A binder at this site on the DUF488 domain-containing protein from Microbacterium faced a mixed chemical problem. Glutamates and a lysine lay beside small hydrophobic side chains and exposed backbone, so the nonpolar surface had to be covered without leaving polar groups buried and unpaired.

Target sequence: MIGIGYEGLSGDQLVASLKAEGIEVLVDVRLTPLSRKPGLSKRALSAALTAAGIRYVHDRRLGNPKENRSAYADAASEDGVAARARYRELISGGEGADAVRELAALAEEHAVAVLCFEADQTHCHREQVIAAVKEVVTSVLV

Starting nanobody (VHH): QVQLQESGGGLVQAGGSLRLSCAASGNTPSTNVLGWYRQAPGKEREFVAAIMSFSDTVYADSVKGRFTISRDNAKNTVYLQMNSLKPEDTAVYYCASIRKDYWGQGTQVTVSS

Modelled complex:
Amino acid sequence: MIGIGYEGLSGDQLVASLKAEGIEVLVDVRLTPLSRKPGLSKRALSAALTAAGIRYVHDRRLGNPKENRSAYADAASEDGVAARARYRELISGGEGADAVRELAALAEEHAVAVLCFEADQTHCHREQVIAAVKEVVTSVLV
Amino acid sequence: QVQLQESGGGLVQAGGSLRLSCAASGNTPSTNVLGWYRQAPGKEREFVAAIMSFSDTVYADSVKGRFTISRDNAKNTVYLQMNSLKPEDTAVYYCASIRKDYWGQGTQVTVSS
């Protein structure tokens, strides 16, 4: 399972990258999948992916609340650390934890990519989504 | 239903190597996404290594640089190459699905000093 950001890409370039990687399913983890870029809103992206044979899934349960996003720009700041801790807690329980387990199940059967905006994965919550799925892998539940 | 069968365990001297195999049979997915886990006597089962759909790999810190996980999808088999073995690696080694829905029966690895 890989992460991909559409910052600096057109919709066509994003689809071409996903095809080149052999992606079968794109999981959109934007809380609100809107974009002023042509081809990158939920509806337009879904249509382009379907035409390319790639399944599109939007999972709002893995979204980062708007008020929690700006602090991601500086991972080393106190606010950046706190924002990441808040998101980690959000996906560790309830619907977020269910979404992580479902994403892990999907990744067992398919080549999956996780989408958000930022090209730099360290500036986006998708890094923590990927890490949470890896914790499902490394967990030993008896 | 999927069945997992481990093989390749045995007795080896410290510094030696073994290759474990996990053969999947039954109604398997096209890409085998499996992990290796181990349990030493008197200890809890622990994660060793896993291979994901993109040949993306995850290793426990204790085995990084010594163990290599790989996959042959044509044979429905995942391998664990274990190099530079230590007495601390002595355990029963299990393969399992990453959600732990199904487990193999295990293969014994014993590393003598």
């Amino acid at each position: 399972m890989i992460g991909i950001g559409y910052e600096g890409l057109s919709g066509d370039q994003l689809v071409a990258s996903l095809k080149a990687e052999g992606i079968e399913v794109l999981v959109d983890v934007r809380l609100t999948p809107l974009s002023r870029k042509p081809g990158l809103s939920k509806r337009a992206l879904s249509a382009a992916l379907t035409a390319a044979g790639i399944r599109y899934v939007h999972d709002r349960r893995l979204g980062n609340p708007k008020e929690n996003r700006s602090a991601y720009a500086d991972a080393a700041s106190e606010d950046g650390v706190a924002a990441r801790a808040r998101y980690r807690e959000l996906i560790s329980g309830g619907e977020g934890a269910d979404a992580v387990r479902e994403l892990a199940a999907l990744a067992e059967e398919h080549a999956v990519a996780v989408l958000c905006f930022e090209a730099d994965q360290t500036h986006c919550h998708r890094e923590q989504v990927i890490a949470a799925v890896k914790e499902v892998v490394t967990s030993v539940l008896v | 239903q999927v069945q997992l069968q481990e093989s390749g365990g045995g007795l080896v001297q410290a510094g030696g190597s073994l290759r474990l195999s996990c053969a999947a049979s039954g109604n398997t997915p096209s890409t085998n996404v499996l992990g290796w886990y181990r349990q030493a006597p008197g200890k809890e089962r622990e994660f060793v290594a896993a291979i994901m759909s993109f040949s993306d790999t995850v290793y426990a810190d204790s085995v990084k640089g010594r163990f290599t996980i790989s996959r042959d999808n044509a044979k429905n088999t995942v391998y664990l190459q274990m190099n530079s073995l230590k007495p601390e690696d002595t355990a029963v080694y299990y393969c399992a699905s990453i959600r732990k829905d199904y487990w193999g029966q295990g293969t014994q690895v014993t590393v003598s000093s």

Every structure and outcome described here was computed, and nothing was tested by experiment. Numbering runs sequentially along each chain, not by an antibody scheme. All binder residues named below lie between positions 27 and 100, and those named outside that range belong to the target. Each step made several swaps in the working design, the best one up to that point, and was compared with it.

Step 1 was Ser53→Lys + Arg99→Phe. In CDR2, Ser53 had hydrogen-bonded to the backbone of target His110, while Arg99 in CDR3 had lain against Ala105 and held Glu108 by a salt bridge and a backbone hydrogen bond. Predicted affinity fell sharply. No reliable complex emerged, so the loss could not be assigned to either swap.

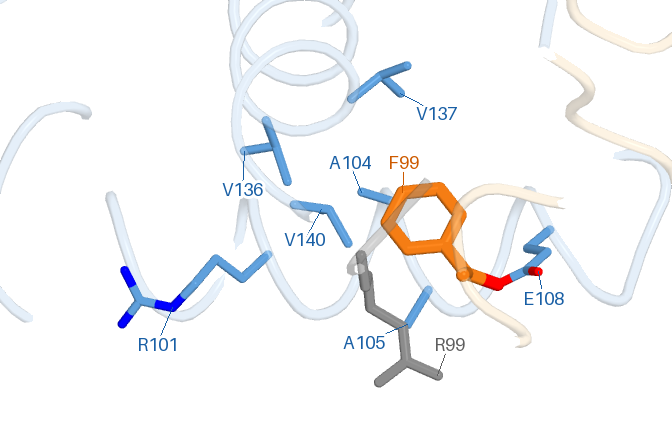
Arg99→Phe near target Ala105 and Glu108, with the old side chain in gray, the new one in orange and target residues in blue. Dashes in these pictures mark polar contacts in a single prediction; some don't hold up in repeat predictions, and the text doesn't count them.

Step 2 combined Met52→Leu + Arg99→Asn + Lys100→Leu. Met52 in CDR2 had rested on target Val137, Arg99 had paired with Glu108, and Lys100 in CDR3 had bonded to the backbone of Val136, Val137 and Ser139. The set was predicted to impair binding. The binder could not be placed with confidence, although leucine plainly lacks the side-chain donor that lysine had offered.

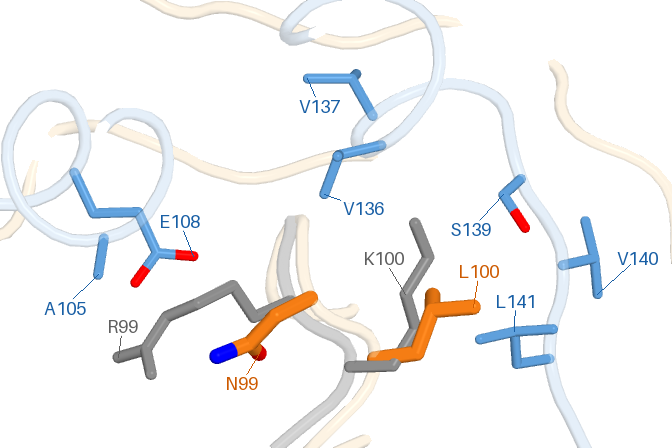
Arg99→Asn + Lys100→Leu, laid onto the earlier pose, beside target Glu108, Val136, Val137 and Ser139.

In step 3, Phe54→Leu + Arg99→Lys replaced a CDR2 ring that had touched target Glu21, Ile23 and Ala111, along with the arginine paired with Glu108. The change was predicted to be neutral and was not kept. Leu54 contacted Met1, Ile2, Ile23 and Ala111, and binder Asp56 gained a bond to the Met1 backbone. Lys99 stayed against Ala105 and Glu108 without a salt bridge, suggesting that the bridge was dispensable or its loss offset.

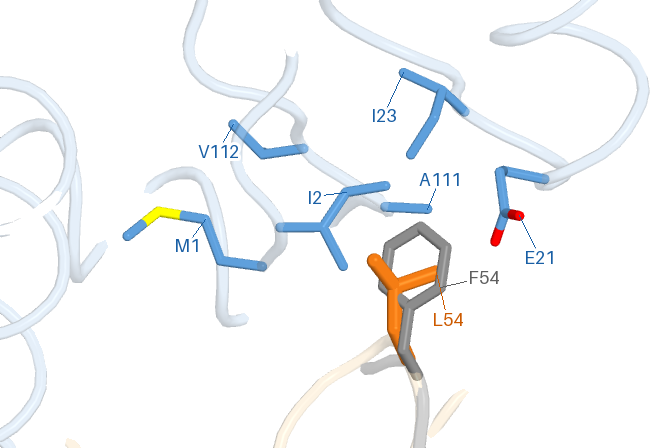
Phe54→Leu among target Met1, Ile2, Glu21, Ile23 and Ala111.

Step 4 introduced Pro29→Arg + Val58→Ile + Lys100→His. Pro29 in CDR1 had only grazed target Glu108, Val58 in CDR2 had touched Lys134, and Lys100 had bonded to the backbone around Val137. Predicted affinity rose, and this became the working design. In a shifted pose, Arg29 formed a salt bridge with Glu24 and lay against Glu109 and His110, Ile58 reached Thr138 as well as Lys134, and His100 bonded to the Leu141 backbone. Binder Asn32 gained bonds to the target backbone, while framework Tyr37 lost its bond to Val137. The new charge pair and broader packing may both have helped.

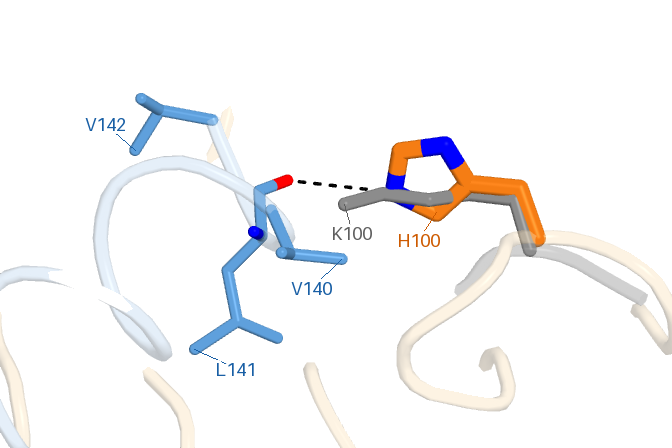
Lys100→His near target Val140, Leu141 and Val142, with the old binder laid onto the new pose.

Step 5 applied Val33→Ile + Phe54→Trp + Thr57→Asp + Ile98→Trp. Val33 in CDR1 had touched target Glu108, Phe54 the patch around Ile23, and Ile98 in CDR3 Glu108, Val140 and Leu141; the Thr57 backbone had bonded to Lys134. The calculation disfavored the variant. The pose moved, with Ile33 meeting Val137, Trp54 turning to Met1, Ala107 and Val133, and Asp57 holding no lasting contact. Trp98 gained packing and a bond to Glu108, which apparently did not make up for the disturbance of CDR2.

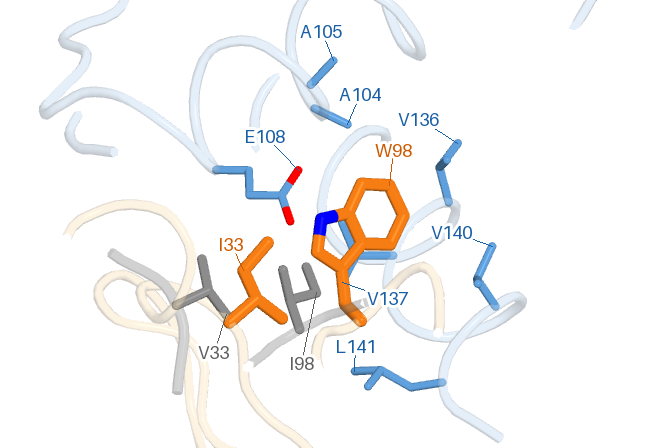
Ile98→Trp + Val33→Ile beside target Ala104, Glu108, Val137, Val140 and Leu141.

Step 6 paired Val33→Ile + Ser53→Gly, where the valine had contacted target Glu108 and the serine had just brushed His110 and Ala111. The pair was predicted to be deleterious. Ile33 added Ala107 and Val137, but Gly53 made no steady contact, and a change of pose took framework Phe47 off Leu141 and Val142. Glycine may have made the loop too flexible.

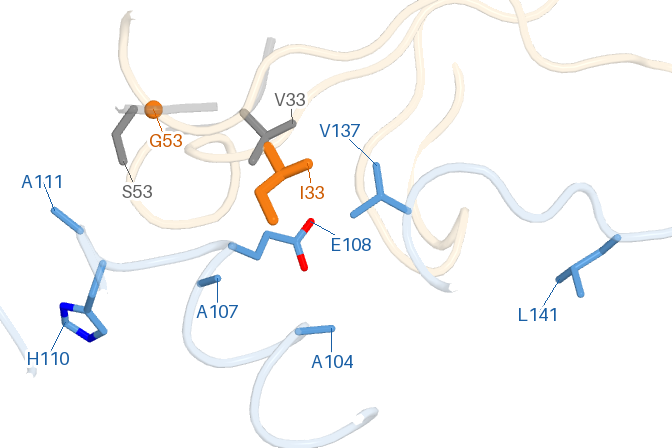
Val33→Ile + Ser53→Gly near target Ala107, Glu108, His110 and Val137.

In step 7, Val33→Ile + Met52→Phe enlarged the side chains that had rested on target Glu108 and Val137, respectively. Predicted affinity dropped steeply, and the calculation found no dependable binding mode. Crowding in this background was a possible cause, but there were no contacts to confirm it.

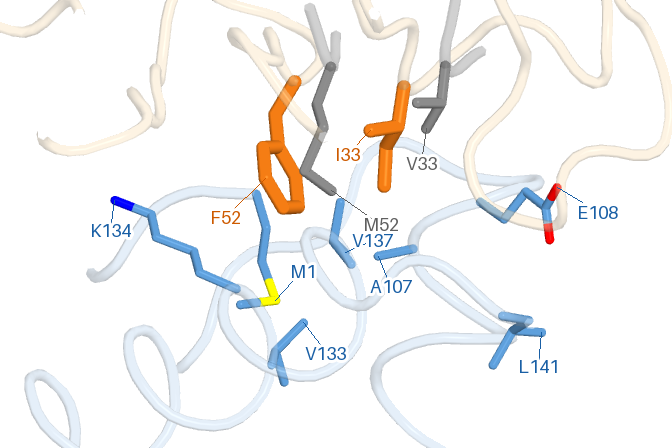
Val33→Ile + Met52→Phe with target Ala107, Glu108, Lys134 and Val137.

Step 8 was Arg29→Lys + Ile98→Met. Arg29 had bridged to target Glu24 and touched Glu109 and His110, and Ile98 had lain on Glu108, Val140 and Leu141. The swaps were predicted to be harmless but brought no gain, so the working design stood. Lys29 kept only the salt bridge, while Met98 kept the isoleucine's partners and added Val137. Either positive side chain seemed adequate at position 29.

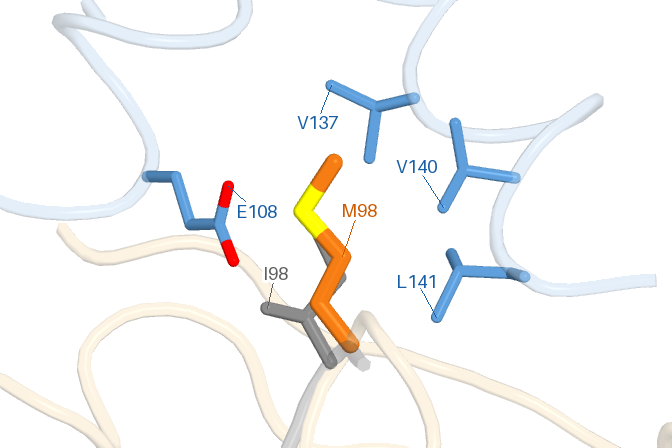
Ile98→Met against target Glu108, Val137, Val140 and Leu141.

Step 9 combined Asn32→Arg + Arg99→Val. Asn32 in CDR1 had bonded to the backbone of target Ala107 and His110 and packed along Glu108 to His110; Arg99 had bridged to Glu108 and touched Val140. The pair was predicted to improve binding and was carried forward. The binder shifted, laying Arg32 along Glu108 to Ala111, with a main-chain bond to the Glu108 backbone and another bond to that of His110. Val99 sat on Ala104, Ala105 and Glu108, bonding to the last through its backbone, and Tyr37 regained its bond to Val137. Close fit against the helix probably outweighed the lost salt bridge, though neither swap was tested alone.

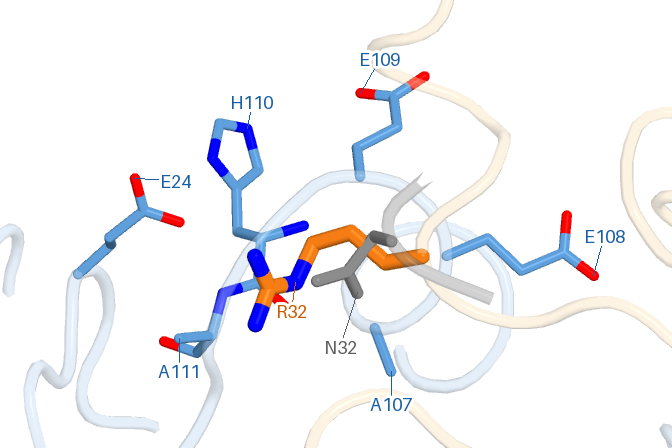
Asn32→Arg beside target Glu24 and the stretch from Ala107 to Ala111.

Step 10 made the swaps Arg32→Leu + Ser53→Met + Ser97→Asp. Arg32 had run along target Glu108 to Ala111, Ser53 had bonded to the Met1 backbone, and Ser97 in CDR3 had bonded to Glu108. The calculation strongly disfavored the result and gave no trustworthy pose. All three side chains lost their hydrogen-bond donors, and Asp97 may also have repelled Glu108.

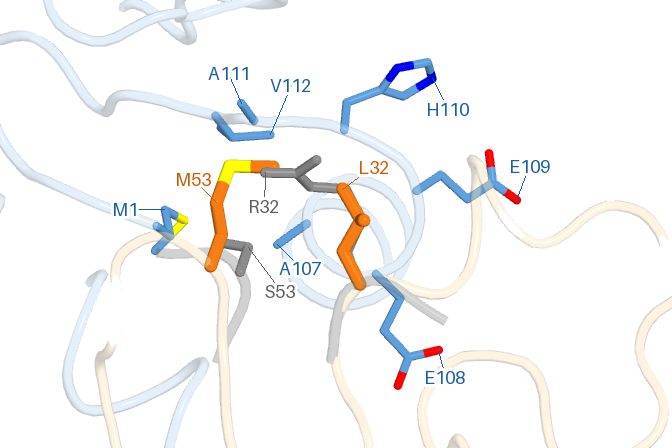
Arg32→Leu + Ser53→Met, laid onto the earlier pose, near target Met1, Glu108 and His110.

In step 11, Ser97→Gly + His100→Tyr altered two residues that had hydrogen-bonded to target Glu108; His100 had also bonded to Glu109 and touched Ala105. This was predicted to be very harmful. Gly97 scarcely reached Glu108, and Tyr100 kept the packing and the Glu109 bond but bonded to Glu108 only through its backbone. Binder Met52 also left Val137. A looser enclosure of Glu108 from both positions was a plausible reason.

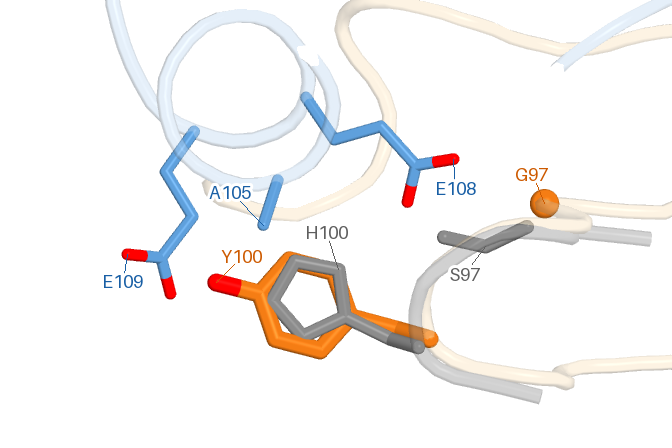
His100→Tyr + Ser97→Gly with target Ala105, Glu108 and Glu109.

Step 12 paired Arg32→Gln + Ile98→Met. Arg32 had covered target Glu108 to Ala111, and Ile98 had touched Leu141 while its backbone bonded to Glu108. Predicted affinity fell. Gln32 retained only a glancing contact with Glu108, whereas Met98 kept the backbone bond and packed against Ala104, Glu108 and Val137. Since methionine had been tolerated in step 8, albeit in another pose, losing the arginine was the likelier cause.

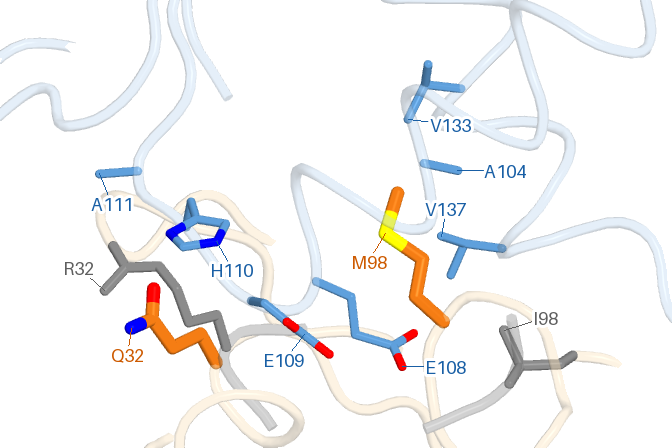
Ile98→Met + Arg32→Gln near target Ala104, Glu108, His110 and Val137.

Step 13 introduced Ser53→Asn + Ile98→Val + His100→Lys. Ser53 had bonded to target Met1, the Ile98 backbone to Glu108, and His100 to Glu108 and Glu109. The set was predicted to impair binding severely. Asn53 bonded to the Ala107 and His110 backbone, Val98 made only marginal contacts, and Lys100 formed a salt bridge with Glu109. Neither new CDR3 residue bonded to Glu108, which suggested that added charge pairing could not replace those bonds.

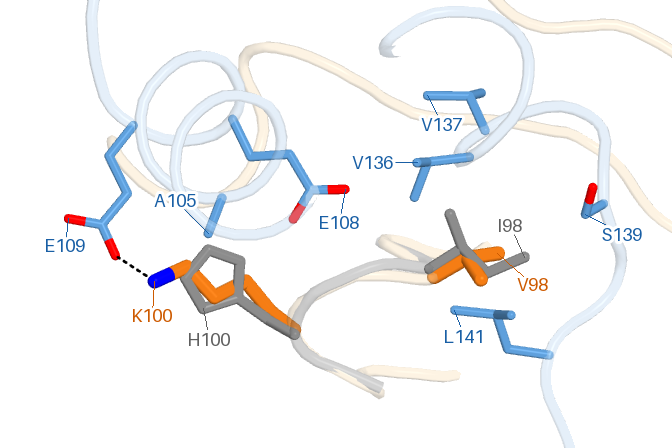
His100→Lys + Ile98→Val beside target Glu108, Glu109, Ser139 and Leu141.

Step 14 was Ser30→Lys + Ala50→Phe + Ile58→Asn. Ser30 in CDR1 had skimmed target Glu108 and Glu109, Ala50 in CDR2 had lightly touched Val137, and Ile58 had rested on Lys134 and Thr138. A large fall in predicted affinity followed, with no well-defined complex. The phenyl ring may not have fitted near Val137, and asparagine would be a poor substitute for nonpolar packing.

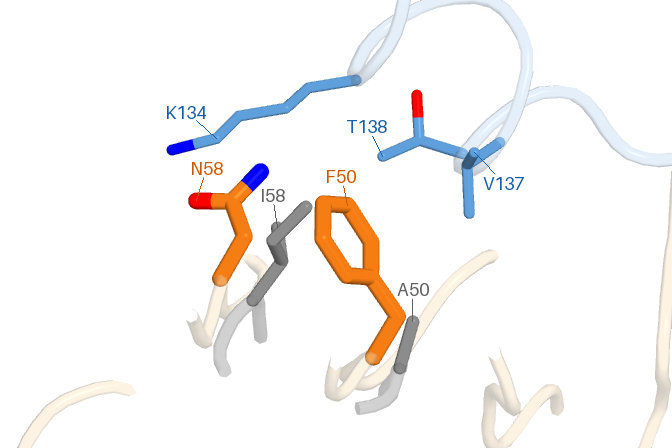
Ala50→Phe + Ile58→Asn with target Lys134, Val137 and Thr138.

Step 15 applied Ser30→Thr + Thr31→Val + Asp56→Asn + Ile98→Val. Ser30 had been at the fringe of the interface, the Thr31 and Ile98 backbones had bonded to target Glu108, and Asp56 in CDR2 had formed a salt bridge with Lys134. The combination was predicted to be highly deleterious. Its pose was too uncertain to read, leaving removal of the Asp56 charge as one candidate explanation.

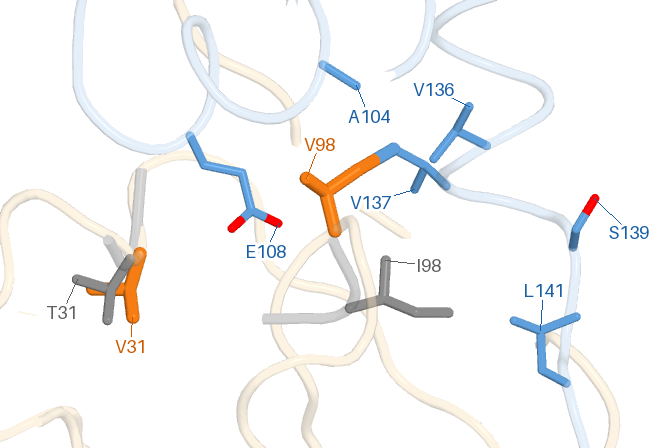
Ile98→Val + Thr31→Val near target Glu108, Val137 and Leu141.

Step 16 combined Val33→Ile + Met52→Phe + Ser97→Ala + Ile98→Val. Val33 had touched target Glu108 and Val137, Met52 had touched Val137, and Ser97 and the Ile98 backbone had bonded to Glu108, with Ile98 also on Leu141. The set was predicted to be beneficial and became the working design. Ile33, Phe52 and Val98 all packed against Val137, with Ile33 also reaching Ala107 and Phe52 reaching Lys134. Ala97 lay against Glu108, Val98 kept the backbone bond, and Arg32 gained a salt bridge with Glu24. A fuller hydrophobic cluster probably contributed. The swaps at 33 and 52 had been strongly disfavored together in step 7, so their value appeared to depend on the surrounding residues and pose.

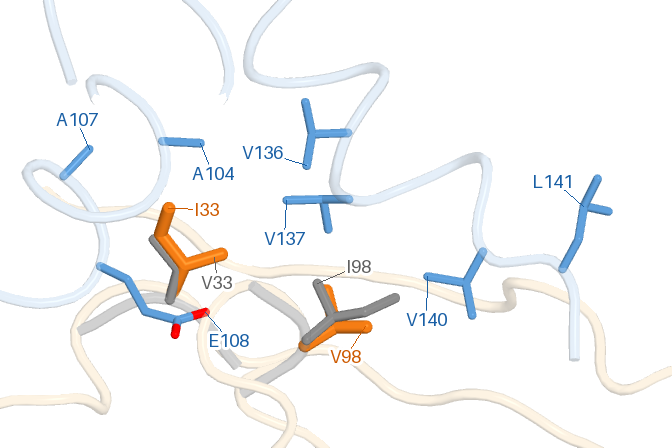
Ile98→Val + Val33→Ile around target Ala107, Glu108 and Val137.

In step 17, Ile33→Phe + Phe52→Tyr changed two residues on target Val137, the first also touching Ala107 and Glu108 and the second Lys134. The variant was disfavored by the calculation. Phe33 kept the same partners, but Tyr52 moved to Met1 and Ala107 and bonded to the backbone of His110 and Val112, while binder Phe54 lost Met1, Ile2 and Ile23. Satisfying the new hydroxyl may have cost packing on both hydrophobic patches.

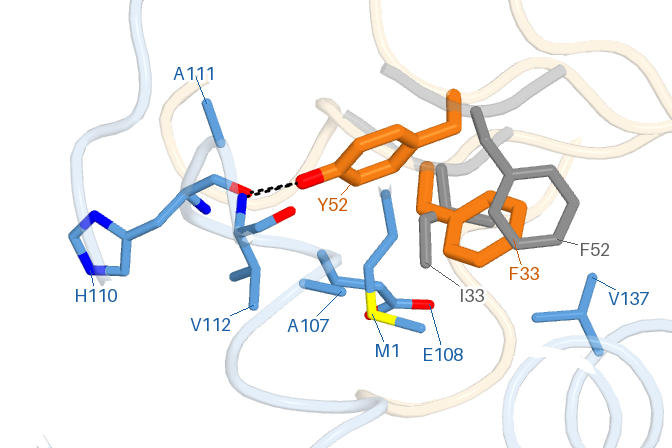
Ile33→Phe + Phe52→Tyr with target Met1, Ala107, His110, Val112 and Val137.

The best design overall came from step 16 and carried the swaps of steps 4, 9 and 16. The calculation favored it over the start by a wide margin and modelled its interface with confidence.

Final nanobody: QVQLQESGGGLVQAGGSLRLSCAASGNTRSTRILGWYRQAPGKEREFVAAIFSFSDTIYADSVKGRFTISRDNAKNTVYLQMNSLKPEDTAVYYCAAVVHDYWGQGTQVTVSS

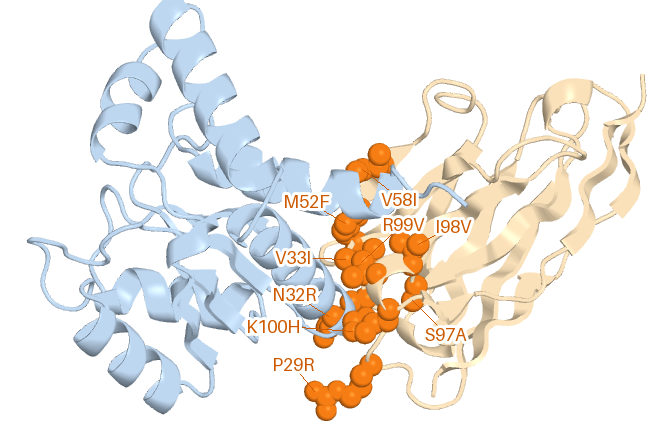
The whole final complex, with the target in pale blue, the binder in pale orange and side chains that differ from the start as orange spheres.

The predictions favored a binder that closely surrounded target Glu108, with backbone hydrogen bonds from binder positions 31, 32, 98, 99 and 100. Compact nonpolar side chains at 97 to 99 and histidine at 100 suited this arrangement, as did arginine at 32, which both packed along Glu108 to Ala111 and reached Glu24. Around target Val137, Lys134 and Thr138, they favored hydrophobic cover from Ile33, Phe52, Ile58 and Val98, supported by framework Tyr37 and Phe47, with Asp56 pairing with Lys134. The patch at target Met1, Ile2 and Ile23 accepted phenylalanine or leucine at 54.

Because swaps always came in groups, the cautions are tentative. The predictions disfavored variants that replaced Ser53, shortened Arg32, put glycine or aspartate at 97, removed the charge at 56, made 58 polar, or brought in phenylalanine at 50, tryptophan at 54 and 98, or tyrosine at 52 or 100. Despite the site's acidic residues, they favored preserving the hydrogen bonds to Glu108 and the packing on Val137 over gaining salt bridges at their expense.